User: The target is a DinB-like domain-containing protein from Thermaceae.

Target sequence: MDTTALLSWLETQPSALTLILKAPPEALDAHPIPEKWSARQNLAHLGRFHQVFLARLEQILTVDNPHLVSRTPENDPDLAAWMELPVPEIIARMKGLRSQIVQRLRDLPEEKWARTGVHPLFGPMDIGELLEHFLVHEGHHLYVALQRSRGH

Starting minibinder: QDEEDDEEYIEFLKHLLELFKRERDAMRRRGIRYEGPDDDEDDDFISEEQLTRMIEDLEEAIKEAEEEMKKR

Expert: Nothing here has been measured: all structures and effects on binding are a model's predictions.

User: What does L19V/R30Y/D42Y/F45Y do to the binder?

Expert: Predicted binding is weaker. Binder V19 keeps target W9 but no longer reaches L135 or V136, and Y30 gives up a salt bridge to target E129. New contacts from Y42 to target H137 and H140 apparently cannot compensate. No single mutation can be blamed.

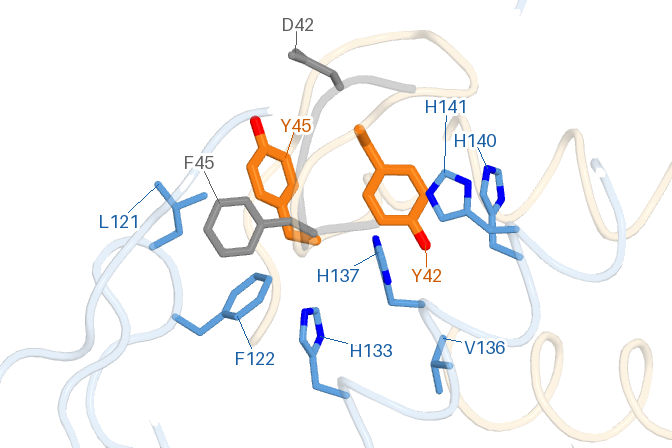
Binder F45Y and D42Y near target L121, F122, H137 and H140, with old side chains gray, new ones orange and target residues blue. Dashes in these pictures mark polar contacts in a single prediction; some don't hold up in repeat predictions, and the text doesn't count them.

User: And Y9V/F12S/D39M/A61M?

Expert: This candidate is far less likely to bind, by the model. In the first helix, binder F12 sits against target A16, L19, L142 and L146; serine trades that nonpolar patch for a hydrogen bond to target S15. V9 leaves target L146 and R150, M39 loses the salt bridge to target K36, and the binder shifts position.

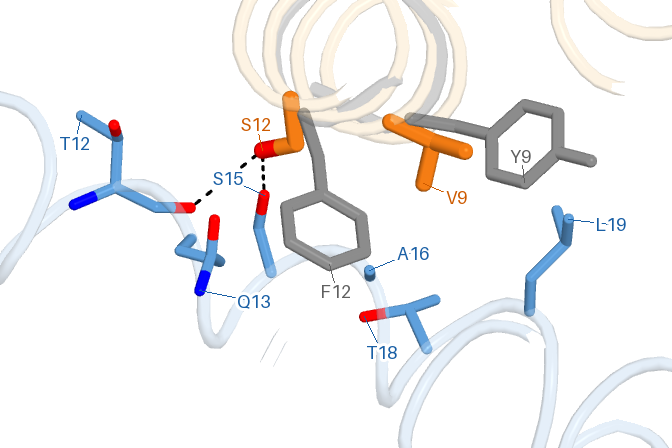
F12S and Y9V near target S15, A16 and L19, with the old binder overlaid on the new placement.

User: What about F20I/D40L?

Expert: Predicted affinity is lower. Binder F20 lies across target V136, G139 and H140, whereas isoleucine only grazes V136. In the binder's loop, L40 gains target H140 as a side-chain partner but cannot form aspartate's salt bridges to K36 and R148. Either loss could matter.

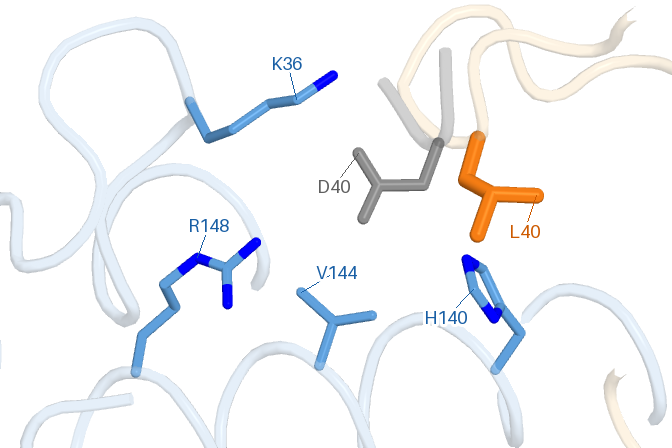
D40L beside target K36, H140 and R148.

User: How does F12Y/D39G fare?

Expert: It is predicted to be severely damaging. Binder Y12 retains target A16 and L19 but loses L142 and L146. Glycine at 39 removes the salt bridge to target K36 and may loosen the loop. The two effects cannot be separated here.

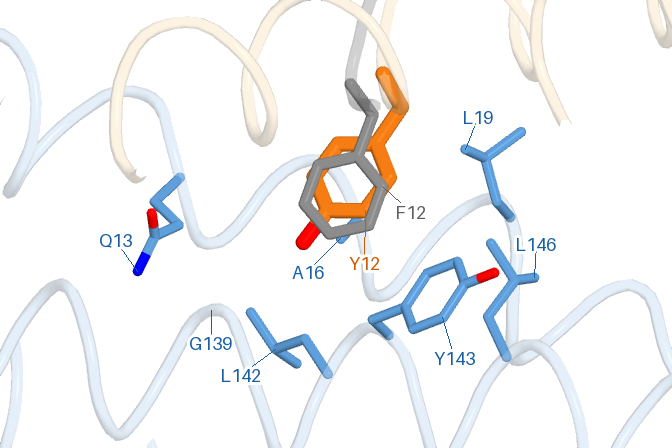
F12Y among target A16, L19, L142 and L146.

User: And F12Y/H15Q/D38Q/F45L?

Expert: Predicted binding is about unchanged, and the starting sequence remains the best design so far. This time binder Y12 keeps target L146, so tyrosine can be accommodated in some contexts. Q15 loses target W9 and Q13, while L45 settles against target H119, F122, M125 and H133. Gains and losses may cancel.

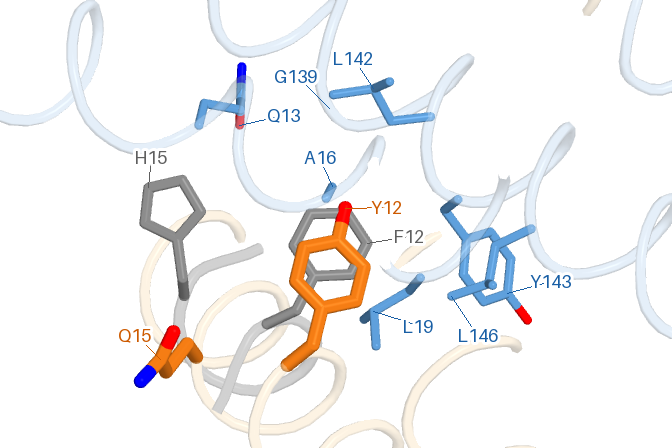
F12Y and H15Q near target Q13, A16, L19 and L146.

User: What happens with E18P/L19W?

Expert: The pair is predicted to diminish binding. Binder P18 loses target W9, and proline tends to disrupt a helix. The bulky W19 touches target M1 and W9 but leaves L135 and V136, which leucine reaches.

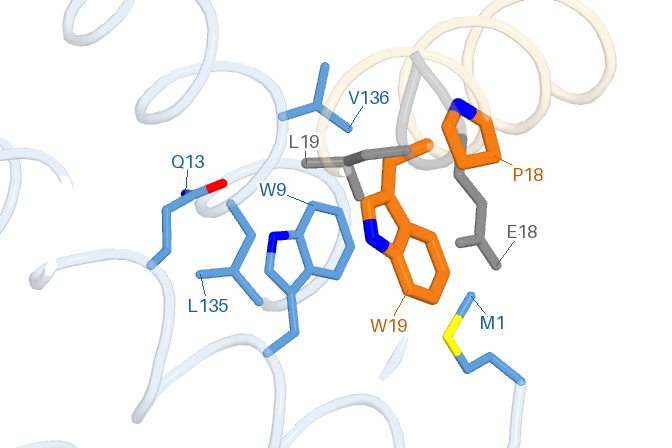
L19W and E18P near target M1, W9, L135 and V136.

User: What about I46V alone?

Expert: It is predicted to be tolerated, with no gain to carry forward. The shorter loop residue loses isoleucine's contacts with target V136 and H140, suggesting that they contribute little in this design.

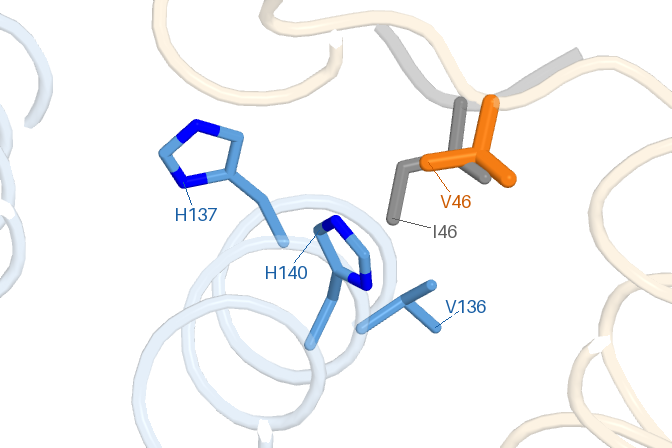
I46V beside target V136, H137 and H140.

User: And L19V by itself?

Expert: Predicted affinity stays about level, so leucine remains. Binder V19 lets go of target L135 but keeps W9 and V136, so a smaller nonpolar side chain seems adequate. This mutation alone does not account for the first candidate's decline.

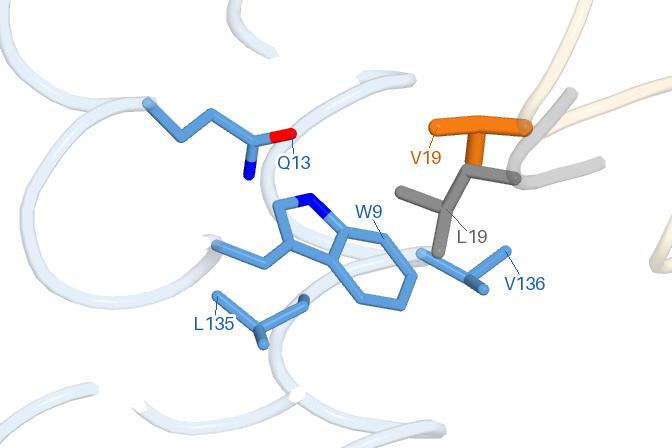
L19V near target W9, L135 and V136.

User: What does R30F do?

Expert: The binder is less likely to bind, by the model. Its R30 pairs with target E129, while phenylalanine finds no lasting partner. A positive charge probably suits this acidic spot, although the bridge also disappears with L19V at no evident cost.

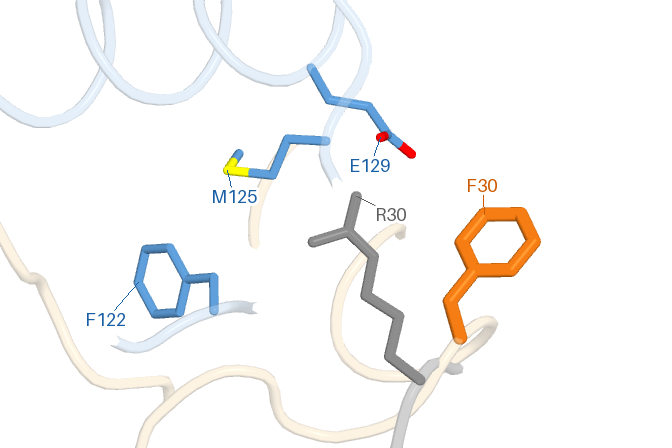
R30F near target F122, M125 and E129.

User: And F12W?

Expert: Predicted binding weakens. Binder W12 keeps target A16 and L142 but loses L19 and L146. The larger ring seems to fit this patch less well than phenylalanine, despite offering more nonpolar surface.

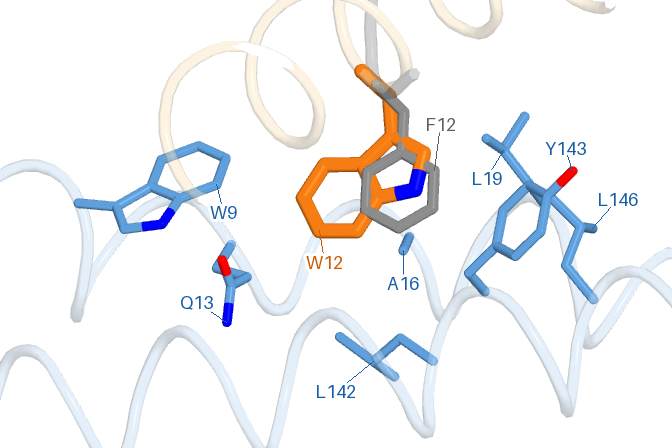
F12W among target A16, L19, L142 and L146.

User: How about Y9W/R22E?

Expert: This is predicted to be damaging. Binder W9 preserves tyrosine's contacts with target L146 and R150. E22, however, loses target W9 and the salt bridge to E132, putting a negative charge near that glutamate. The reversal is the likelier cause, though it is not isolated.

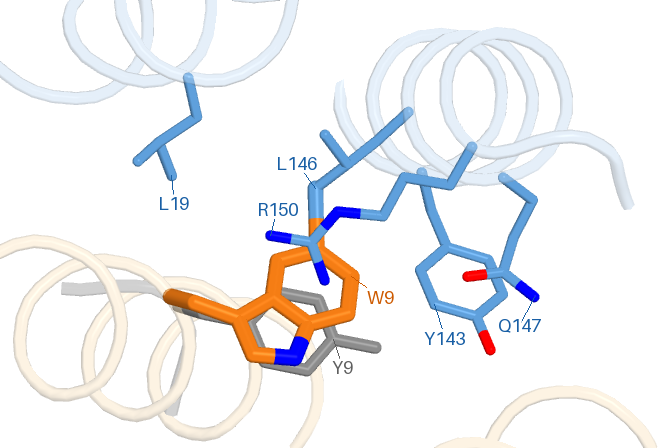
Y9W beside target L146 and R150.

User: What about M54T, in the second helix?

Expert: Predicted affinity hardly moves, and the mutation is not kept. Binder T54 still touches target Y143 but loses H140, so methionine's longer reach appears dispensable.

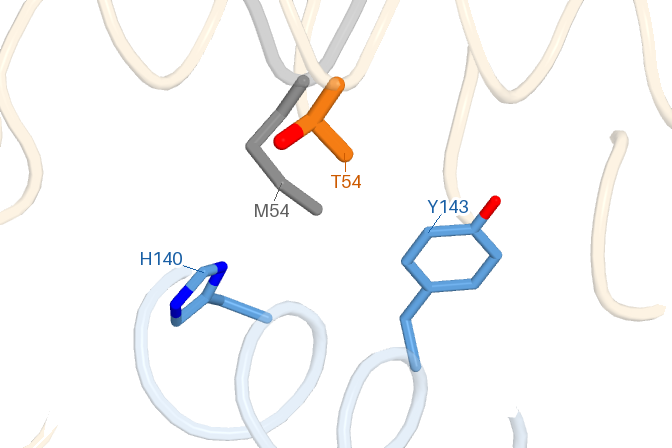
M54T beside target H140 and Y143.

User: And Y9L/D44E?

Expert: Predicted binding is stronger, making this the best design so far. In the binder's loop, E44 keeps target F49 and the salt bridge to R56, and its longer side chain now rests against H133 and hydrogen-bonds to H119. L9 only brushes target L146 and R150, tyrosine's former partners. The contacts point to D44E, but neither mutation appears alone.

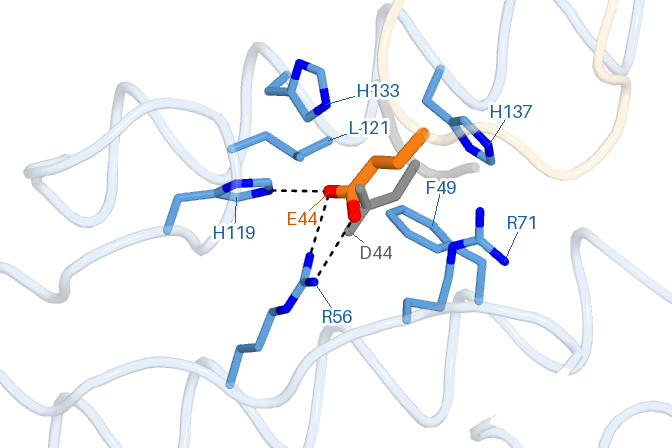
D44E among target F49, R56, H119 and H133.

User: On that design, what does E8R/L16P/E23F/E41A do?

Expert: Predicted affinity is far lower. Binder P16 loses target G139 and Y143 and probably distorts the first helix. A41 gives up target K36, W37 and H141, and the bridge from binder R22 to target E132 disappears. F23 adds contact with target H133, but the combined losses seem to dominate.

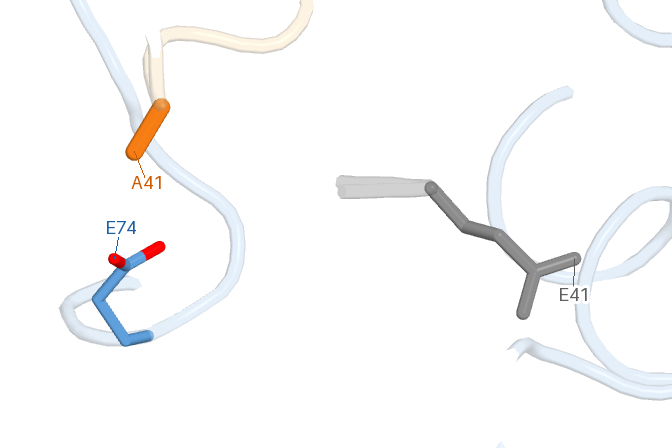
E41A near target E74, with the old binder overlaid on the new placement.

User: What about F20W/Y34W?

Expert: The combination is predicted to diminish binding. Binder W20 keeps target H140 and reaches Y143, but leaves V136 and G139, while W34 picks up target L121. As with isoleucine earlier, the replacement at 20 may fit worse than phenylalanine, though both come with another mutation.

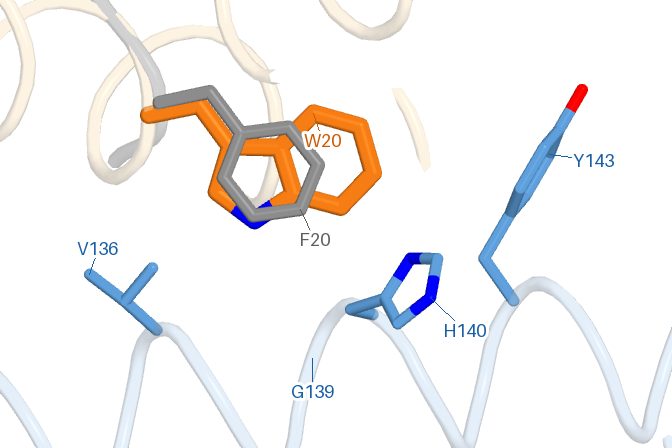
F20W near target V136, G139, H140 and Y143.

User: And E23Q/A26R/E41Q/I46Y?

Expert: This candidate is predicted to be advantageous and becomes the best design so far. Binder R26 forms salt bridges to target E129 and E132, where alanine has no steady partner. Q23 removes a negative charge from that acidic area and hydrogen-bonds to target E132 and H133. Y46 spreads across target V136, H137 and H140, while Q41 retains K36 and W37. Better charge matching is plausible, but the credit belongs to the set.

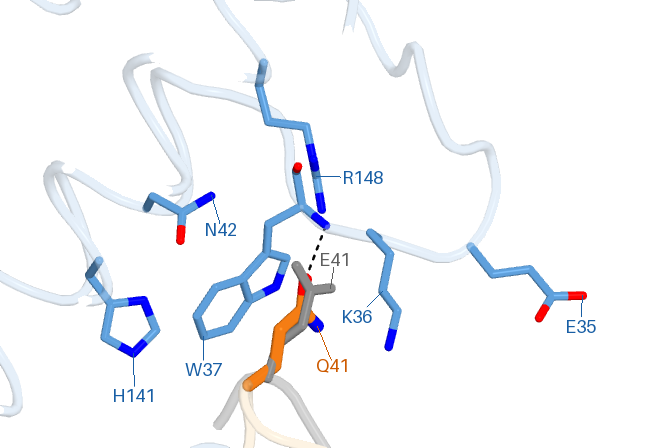
E41Q near target K36, W37 and H141.

User: From there, how does D5N/F12L/L19Y/R26N fare?

Expert: Predicted binding is much weaker. Binder N5 loses the salt bridge to target K22, and N26 loses those to E129 and E132. L12 keeps only target A16 from phenylalanine's patch, and Y19 exchanges target L135 for M1. Charge pairing and nonpolar fit suffer together, so their shares are unclear.

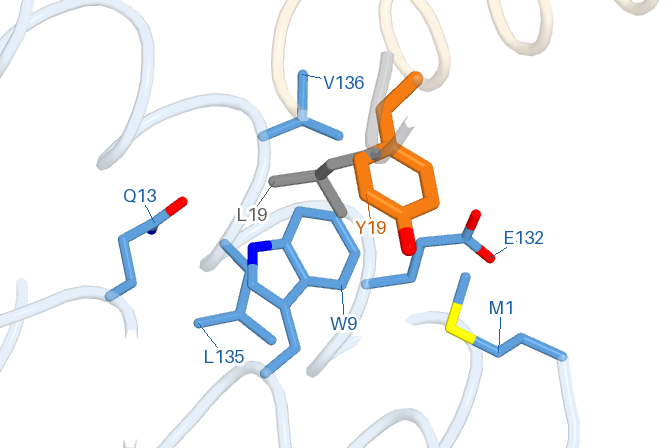
L19Y near target M1, W9, L135 and V136.

User: What does D42A do?

Expert: It is predicted to boost binding and is carried forward. Binder D42 sits near target E74, another negative charge, whereas alanine rests against target P73. Relief of that repulsion probably helps this acidic loop settle.

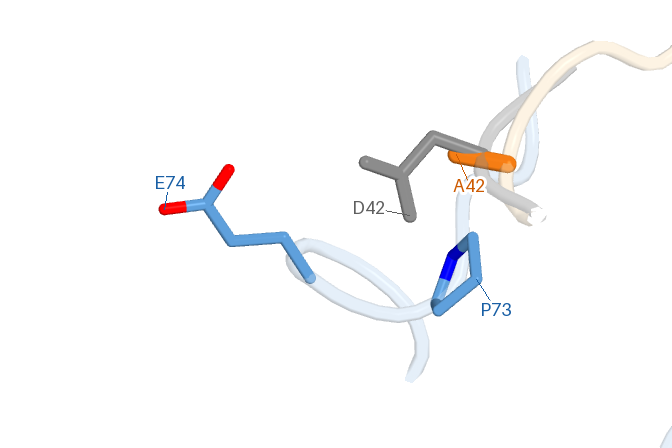
D42A beside target P73 and E74.

User: Which design is best overall?

Expert: The one carrying Y9L/E23Q/A26R/E41Q/D42A/D44E/I46Y. Its predicted binding is far stronger than the starting design's, and the model is confident in its interface.

Final sequence: QDEEDDEELIEFLKHLLELFKRQRDRMRRRGIRYEGPDDDQADEFYSEEQLTRMIEDLEEAIKEAEEEMKKR

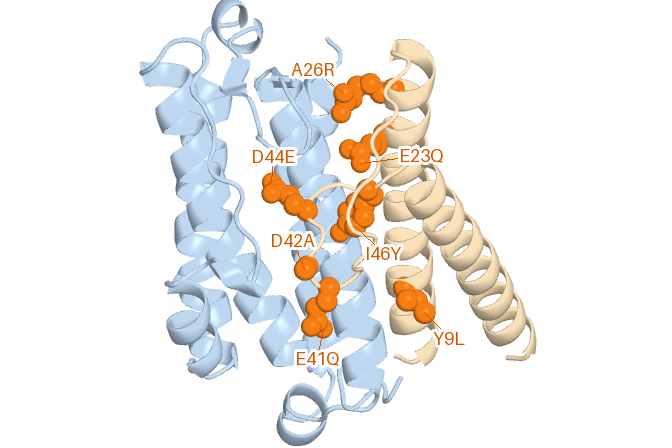
The whole final complex, with the target pale blue, the binder pale orange and side chains that differ from the start as orange spheres.

User: What does this target want from a binder?

Expert: The predictions favor an intact first helix with well-fitted nonpolar side chains. Binder F12 covers target A16, L19, L142, Y143 and L146; tryptophan does worse, and tyrosine depends on context. Binder L16 meets target G139 and Y143, F20 meets V136 and H140, and leucine or valine at 19 meets W9 and V136.

Further along, they favor arginines at binder 22, 26 and 30 and a neutral glutamine at 23, facing target E129 and E132. At the other end, binder D5 pairs with target K22.

In the loop, the favored design has acids where the target is positive: binder D40 at target K36, and E44 at R56. It has a small, uncharged residue at 42, and aromatic rings at 45 and 46 against target F122, V136 and nearby histidines.

The predictions argue against prolines in the first helix, oversized rings at binder 12, 19 and 20, stripping the arginines, and negative charges beside target E74 or E132. Much of this rests on combined mutations; the clearest evidence from single changes is for phenylalanine at 12, arginine at 30 and alanine at 42.